# Shaping an antibody against a bacterial acetyltransferase

The target is [ribosomal protein bS18]-alanine N-acetyltransferase, a bacterial enzyme that acetylates the N-terminus of a ribosomal protein. The site lies mostly on its beta strands, where hydrophobic side chains sit among charged ones, with loops and a helix at the edge.

Target sequence: MTNQFKFSDLAEADLADISELESKCFADPWPAKAFEDEINNELSRSILIRTKEGELVAYCIFWIVGPEAHLLSIAVSPAHRRLGIAKMLMLKMFEMAILELAEYVVLEVRKSNEAAKTLYRILGFQTIGFRRRYYQNGEDAEVMVLQIA

The binder is an antibody Fv, which starts as: VH: EVQLQESGPSLVKPSQTLSLTCSVTGDSFRFKFMSWIRKFPGNKLEYMGYIDYKGDADYHPSLKSRISITRDTSKNQHYLQLSSVTTEDTATYYCANGNLDYWGEGTLVTVSA VL: DIVLTQSPATLSVTPGDSVSLSCRASQSVGNYLHWYQQKSHESPRLLIKYASTLESGIPSRFSGSGSGTDFTLSINSVETEDFGMYFCQQDKDSLMTFGGGTKLEIK

Structure prediction before any mutation:
Amino acid sequence: MTNQFKFSDLAEADLADISELESKCFADPWPAKAFEDEINNELSRSILIRTKEGELVAYCIFWIVGPEAHLLSIAVSPAHRRLGIAKMLMLKMFEMAILELAEYVVLEVRKSNEAAKTLYRILGFQTIGFRRRYYQNGEDAEVMVLQIA
Amino acid sequence: EVQLQESGPSLVKPSQTLSLTCSVTGDSFRFKFMSWIRKFPGNKLEYMGYIDYKGDADYHPSLKSRISITRDTSKNQHYLQLSSVTTEDTATYYCANGNLDYWGEGTLVTVSA
Amino acid sequence: DIVLTQSPATLSVTPGDSVSLSCRASQSVGNYLHWYQQKSHESPRLLIKYASTLESGIPSRFSGSGSGTDFTLSINSVETEDFGMYFCQQDKDSLMTFGGGTKLEIK
């Protein structure tokens, strides 16, 4: 059976679930306030993926400013990895960005995050620069871009 | 389609500044991250440095005191300057995108009295 | 500074032979190791990216293996068009380095 998932925007009712997913995915999770701030941000777009039973399995948050879509955060539940959900989420984000006349997607990724960088390269992202000591542990960020329009 | 073309003098005297231009035609977005590489006689390659999408440059430590990589986005050009050259700077100079999957044709620069 | 050491410096072969070229890094580069071919009077050409991924348009007789510090480029049944210089290159850090190269020449 195809497509057992539902897509939605971030709303206040989602904050508990997204905070729980965040804590499972990251050692230094975004605080709940940061997600709440995105609800009120006119530049912000969000995609949540839930099962038909309502379980939150993935999300992304991005900003659209003129021709630029800037991916800020993406997470997939450990229990639902290896199902192509991250790729599906990114393709949906590209679709939304194209409809809003964005021309490219930009992101930062930890230089050590091989899994994410592999996904981004498969999707056609290319490195365009670095941000030195961008993360709390002093790790550099790799800045990648994909032309979408 | 993307094209990279190096240009500049083929002969430079010792102690002068070597100045080269890389002209980019085509998709400029991937070429906001650009590298310079040189090939010495004897087939040794040296990575010289880069300029990233923000215009921030970084250089190989051995060259840091005498190299400058800059650009002019309105002309879609990147520039290499190497000061205080000696005969040991004789090489074929290449520009390439920062991922090194697109290279210019290269230009031979000879440093000779 | 990550030093890449290629061996042998020169490899003389007859077309049809299968060969392996070695690249060793002074510290781990993970899979951030790439292979280039440069023929006379041409610019370097990317063959293998990320240790083992064949670049589009490169013949399947080329393959790469290894991770960390030890890497190998293999050419199965060398063709006359394959003679030239081969370089490994690392981009683990933003300041890349190249190996010293291996010259593949006809015996």

All structures and outcomes here are computed predictions, untested by experiment. Numbering runs sequentially along each chain, without an antibody scheme. Binder residues are marked VH or VL, and unmarked residues belong to the target. Each mutant is compared with the parent sequence, meaning the best design so far.

## The VH loops along the strands

As a result of VH F29->N/Y53->R, a great deal of predicted affinity is lost. In the parent sequence, VH F29 in CDR-H1 rests on Y104 and V145. VH Y53 in CDR-H2 lies against I128, G129 and V143, pairs its backbone with that of I128, and hydrogen-bonds to R131. The mutant has no reliable pose. Polar replacements probably suit this greasy surface poorly, though neither can be blamed alone.

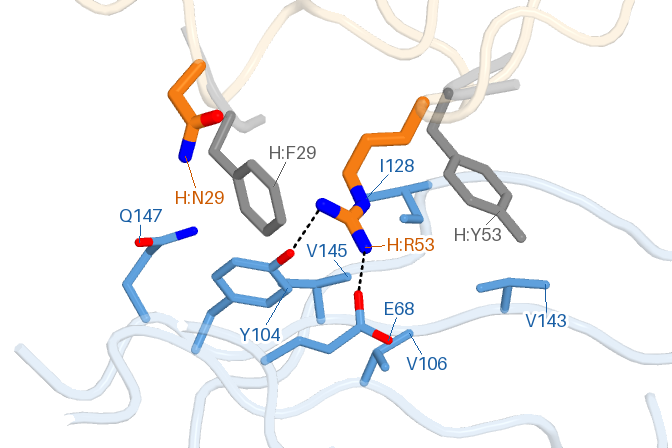
VH F29->N/Y53->R near Y104, I128, V143 and V145, with old side chains gray, new ones orange and target residues blue. Here and below, any dashes link polar atoms that lie close in one sampled model; the discussion ignores those that don't recur across predictions.

VH N99->R, in CDR-H3, yields a looser predicted binder. The asparagine hydrogen-bonds to the backbone of T127, whereas the arginine mutant cannot be placed with confidence. A long, charged side chain may fit badly so close to the strand.

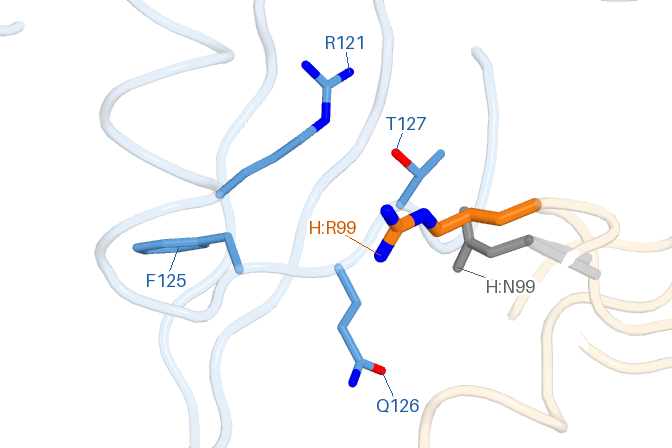
VH N99->R with R121, F125, Q126 and T127.

Predicted affinity after VH N99->G is reduced, and the pose is again uncertain. Glycine has no side chain to offer T127 and may also make the loop floppier.

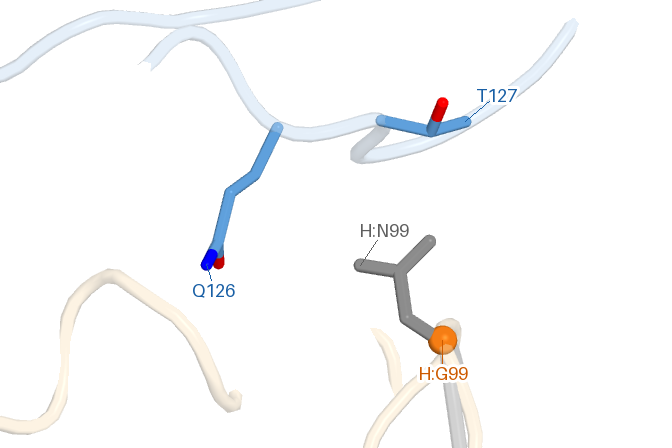
VH N99->G laid onto the parent pose, beside Q126 and T127.

If VH F33->Y/Y53->F is introduced, binding is expected to weaken. VH F33, in CDR-H1, gains a hydroxyl where it meets T127, I128 and F130, while VH Y53 loses the hydroxyl available to R131. With no dependable pose, the two effects cannot be separated.

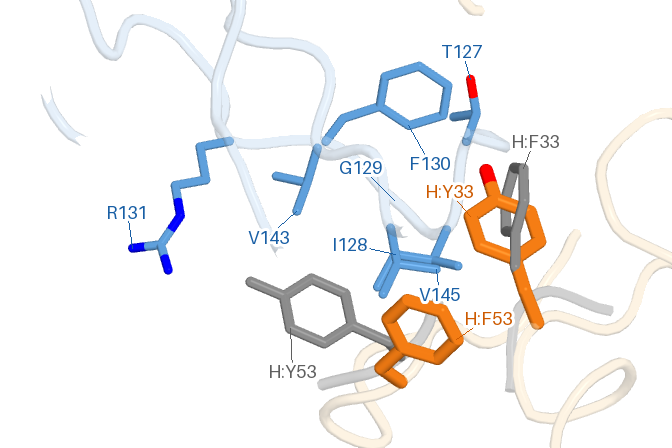
VH F33->Y/Y53->F laid onto the parent pose, near T127, I128, F130 and R131.

## CDR-L2 and the seating of the Fv

With VL T53->E, the binder is predicted to far outperform the parent sequence, and the substitution is carried forward. Neither threonine nor glutamate at this CDR-L2 position touches the target steadily, so direct contacts do not explain the result. The Fv does shift: VH F29 picks up V106 and I128, and VH R30 reaches I128, while VH F33 leaves T127 and VH Y53 gives up its packing and backbone bond with I128. The added charge may favor this seating indirectly.

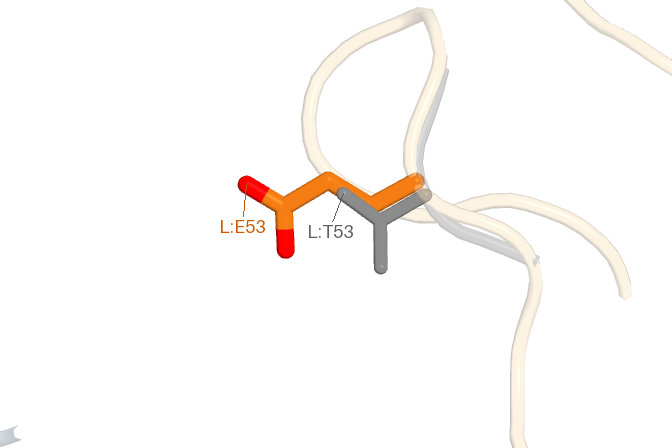
VL T53->E, with the old binder laid onto the new pose and no target residue near enough to draw.

## Around target residues I128 to R132

As a result of VH F33->D, modelled affinity falls sharply. In the new parent sequence, the ring nestles against I128, G129, F130 and V143; with aspartate, no trustworthy pose emerges. Burying a charge in this largely nonpolar spot is probably costly.

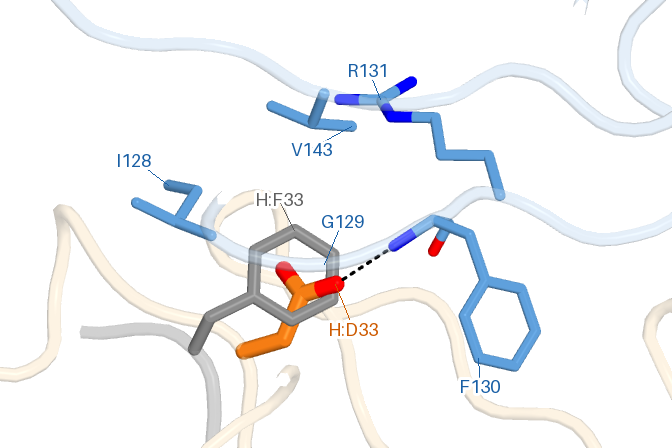
VH F33->D among I128, G129, F130, R131 and V143.

VL S94->T/L95->F, in CDR-L3, yields a binder predicted to be about equivalent to the parent sequence, which stays in place. Both positions still lean on R132. Threonine retains a hydroxyl and a hydrogen bond to D140, although the backbone bond to D140 goes, as does the packing of VH D58 against R132. This conservative pair appears to be tolerated.

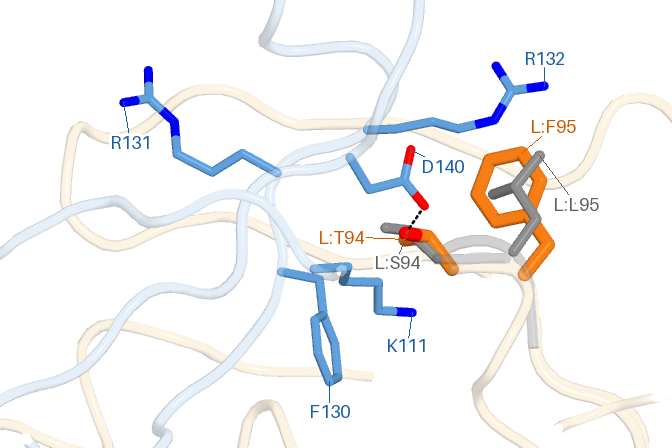
VL S94->T/L95->F near K111, R132 and D140.

Computed affinity after VH Y50->F is reduced. This CDR-H2 tyrosine hydrogen-bonds to the backbone of R132; without its hydroxyl, the ring settles against F130. The pose shifts, and VH F33 trades V143 for T127 while VH F29 loses V106. That hydroxyl seems to help hold the Fv in register.

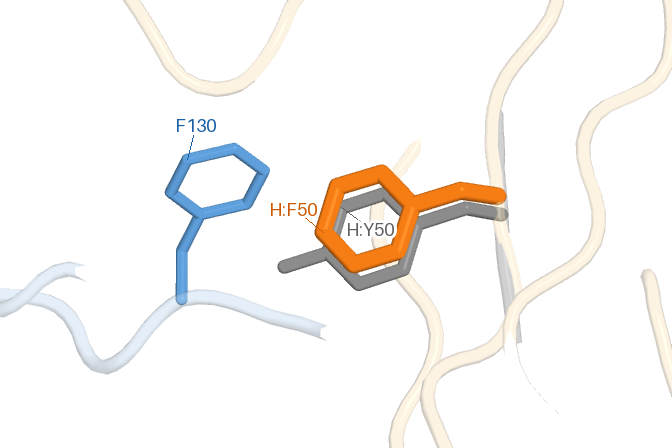
VH Y50->F beside F130, with the old binder laid onto the new pose.

If VH K54->N/N99->S is introduced, binding is predicted to weaken greatly. VH K54, in CDR-H2, only grazes H70 and R131, while VH N99 bonds to the T127 backbone. Neither replacement keeps a steady contact, and the Fv moves, again drawing VH F33 off V143. Losing the bond to T127 may matter, but either substitution could contribute.

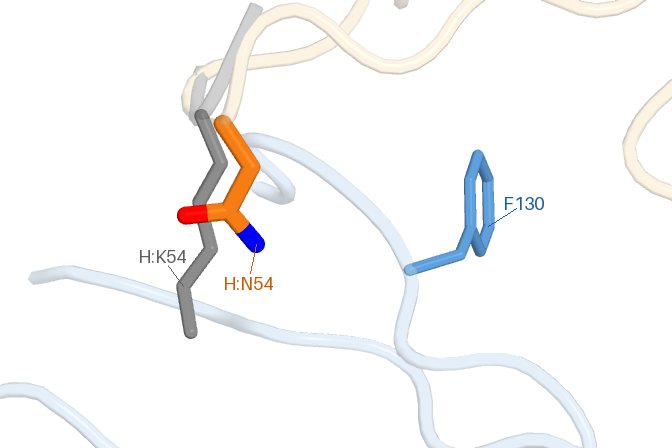
VH K54->N near F130, with the old binder laid onto the new pose.

The VH F33->N mutant is computed to underperform the parent sequence. Asparagine touches G129 and hydrogen-bonds to the F130 backbone, but lacks the ring's contact with I128 and V143. New contacts elsewhere, including a backbone bond between VH G98 and I128, apparently fail to repay the lost hydrophobic packing.

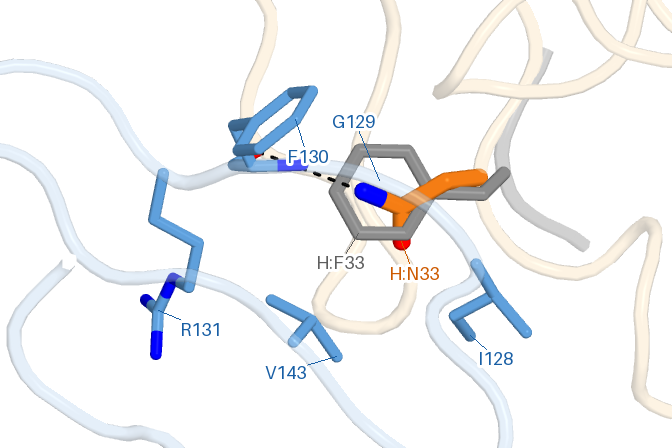
VH F33->N with I128, G129, F130 and V143.

As a result of VH F33->V, much predicted affinity is lost. Valine reaches only I128, and a salt bridge between VH D56 and R131 disappears. Being hydrophobic is evidently insufficient here: the position seems to need the breadth of a ring to span the strand and reach V143.

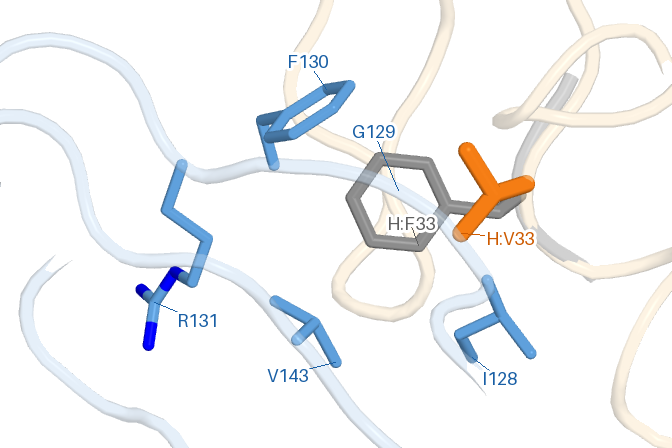
VH F33->V with I128, F130, R131 and V143.

## CDR-H3 and the surrounding loops

VH N99->V yields a tighter predicted binder, which becomes the parent sequence. The hydrogen bond to the T127 backbone gives way to packing against T127 and I128. Elsewhere, VH F33 gains R131, VH F29 exchanges V106 for Q147, and VH R30 lets go of I128. A compact, branched side chain probably matches these target residues while being easier to strip of water than an amide.

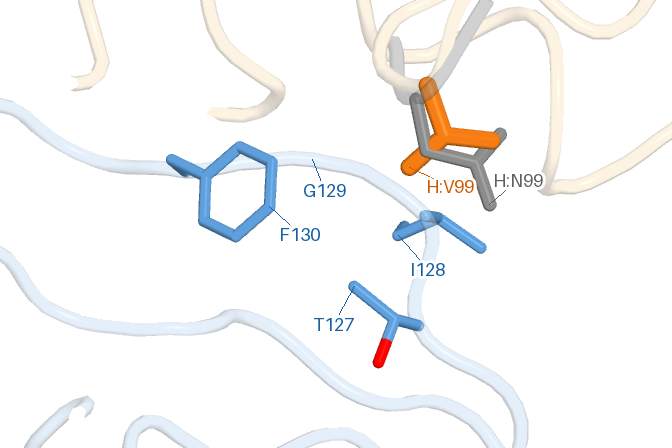
VH N99->V along T127, I128, G129 and F130.

Modelled affinity after VH K54->W/VL S94->W is greatly reduced. The VH tryptophan adds I128 and V143 to the lysine's contact with R131. The VL tryptophan keeps R132 and adds F130, but forfeits the serine's hydrogen bonds to D140. The pose shifts, pulling VH F33 from R131 and V143 and breaking the bond from VH Y50 to R132. Together, the bulky rings seem to win local contact at their neighbors' expense.

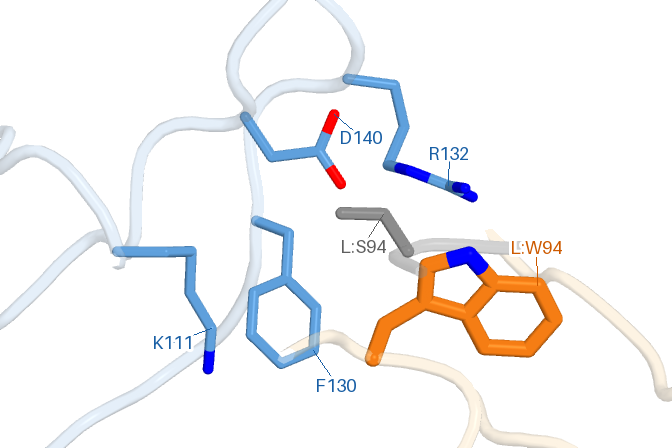
VL S94->W near K111, F130, R132 and D140.

If VH V99->S is introduced, binding is expected to weaken. Serine merely brushes T127 and I128, where valine sits snugly, and VH F33 loses R131. Although VH Y50 gains a bond to the F130 backbone, the result supports the idea that modest nonpolar bulk is useful at VH position 99.

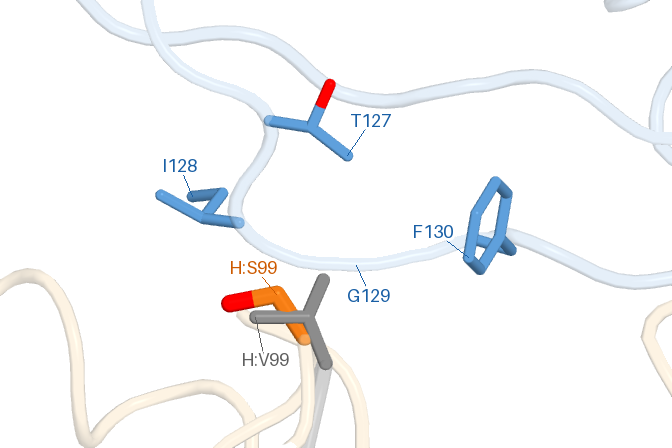
VH V99->S beside T127 and I128.

## CDR-H1 and CDR-H2 across the sheet

With VH Y53->T, the binder is predicted to fall short of the parent sequence. By now the tyrosine lies across V106, E108, R131 and V143 and hydrogen-bonds to H70 and E108. Threonine manages only a hydrogen bond to R131, and the salt bridge from VH D56 to R131 is lost. It is probably too short to do the tyrosine's work.

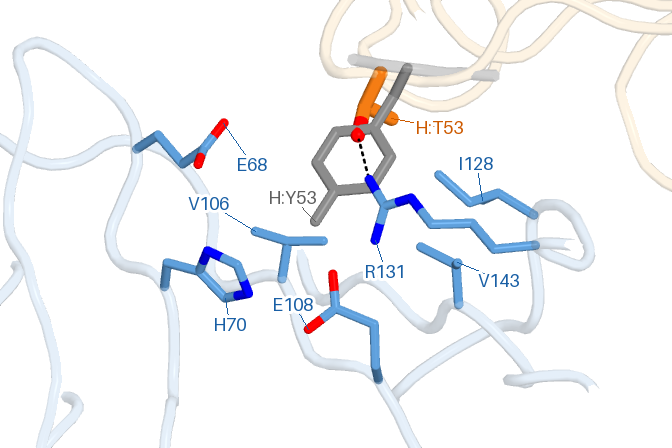
VH Y53->T with H70, V106, E108, R131 and V143.

As a result of VH F29->L/A57->P, predicted affinity is gained, and both substitutions join the parent sequence. Leucine keeps the contacts with V145 and Q147 and adds Y104. VH position 57 has no steady target contact as either alanine or proline. VH Y50 gains a bond to the F130 backbone, though VH K54 ends up near the like-charged R131 and some packing against R131 and K111 is lost. Leucine may fit better, or proline may stiffen CDR-H2; the credit belongs to the pair.

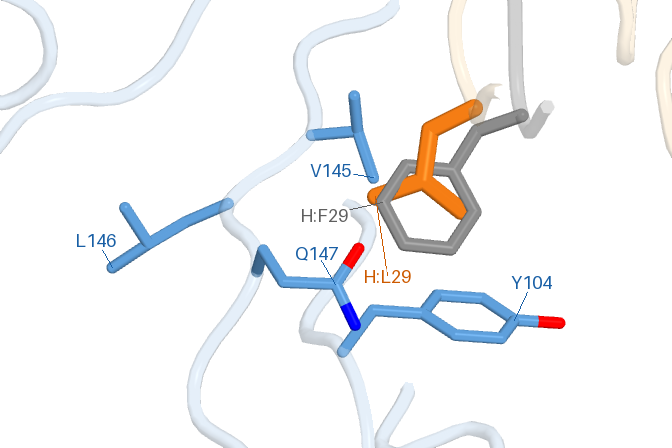
VH F29->L near Y104, V145, L146 and Q147.

VH Y50->H/Y53->V yields a far looser predicted binder. Histidine keeps the bond to the F130 backbone but loses the one to R132. Valine only skims E68 and R131, abandoning the tyrosine's contacts with H70, V106, E108 and V143, and VL L95 comes off R132. The shares are unknown, but the loss agrees with the earlier single substitutions at both tyrosines.

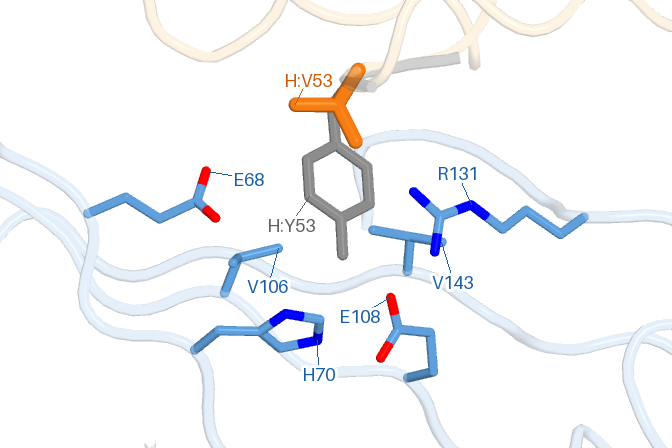
VH Y53->V with E68, H70, E108 and R131.

## The whole interface

The best design carries VL T53->E and VH F29->L/A57->P/N99->V. It is predicted to bind far better than the starting Fv, and its interface is modelled with confidence.

Final sequence: VH: EVQLQESGPSLVKPSQTLSLTCSVTGDSLRFKFMSWIRKFPGNKLEYMGYIDYKGDPDYHPSLKSRISITRDTSKNQHYLQLSSVTTEDTATYYCANGVLDYWGEGTLVTVSA VL: DIVLTQSPATLSVTPGDSVSLSCRASQSVGNYLHWYQQKSHESPRLLIKYASELESGIPSRFSGSGSGTDFTLSINSVETEDFGMYFCQQDKDSLMTFGGGTKLEIK

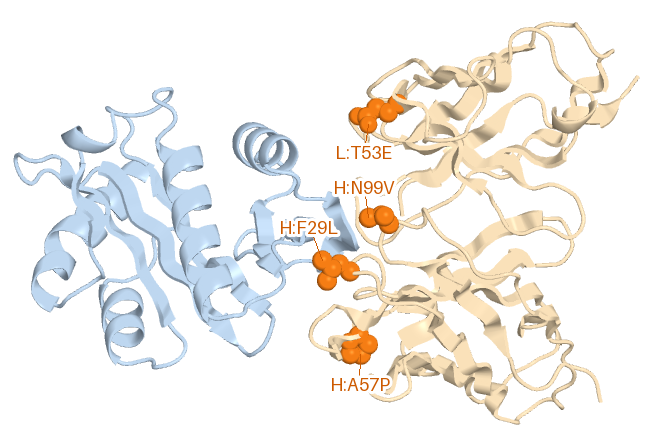
The final complex, with the target pale blue, the binder pale orange and side chains that differ from the start as orange spheres.

The predictions favor a binder that covers the target strand from T127 to R131 with nonpolar side chains of matching size. Phenylalanine at VH 33 spans I128 to R131 and reaches V143, while valine at VH 99 fits against T127 and I128. Farther across the sheet, VH 29 appears to suit a hydrophobic residue against Y104 and V145, with leucine doing best when accompanied by proline at VH 57.

Around that core, they favor well-placed hydroxyls: tyrosine at VH 50 for the F130 and R132 backbone, and tyrosine at VH 53 for H70 and E108. A small serine or threonine at VL 94 keeps a bond to D140. VH D52 and VH D58 form salt bridges with R131 and R132, though neither is tested by substitution. Glutamate at VL 53 is strongly favored despite making no steady contact, so positions just outside the interface deserve attention.

The predictions argue against small or polar residues at VH 33, against arginine, glycine or serine at VH 99, and against replacing the tyrosines at VH 50 and VH 53. They also disfavor paired tryptophans at VH 54 and VL 94, where the extra bulk comes with a disturbed core.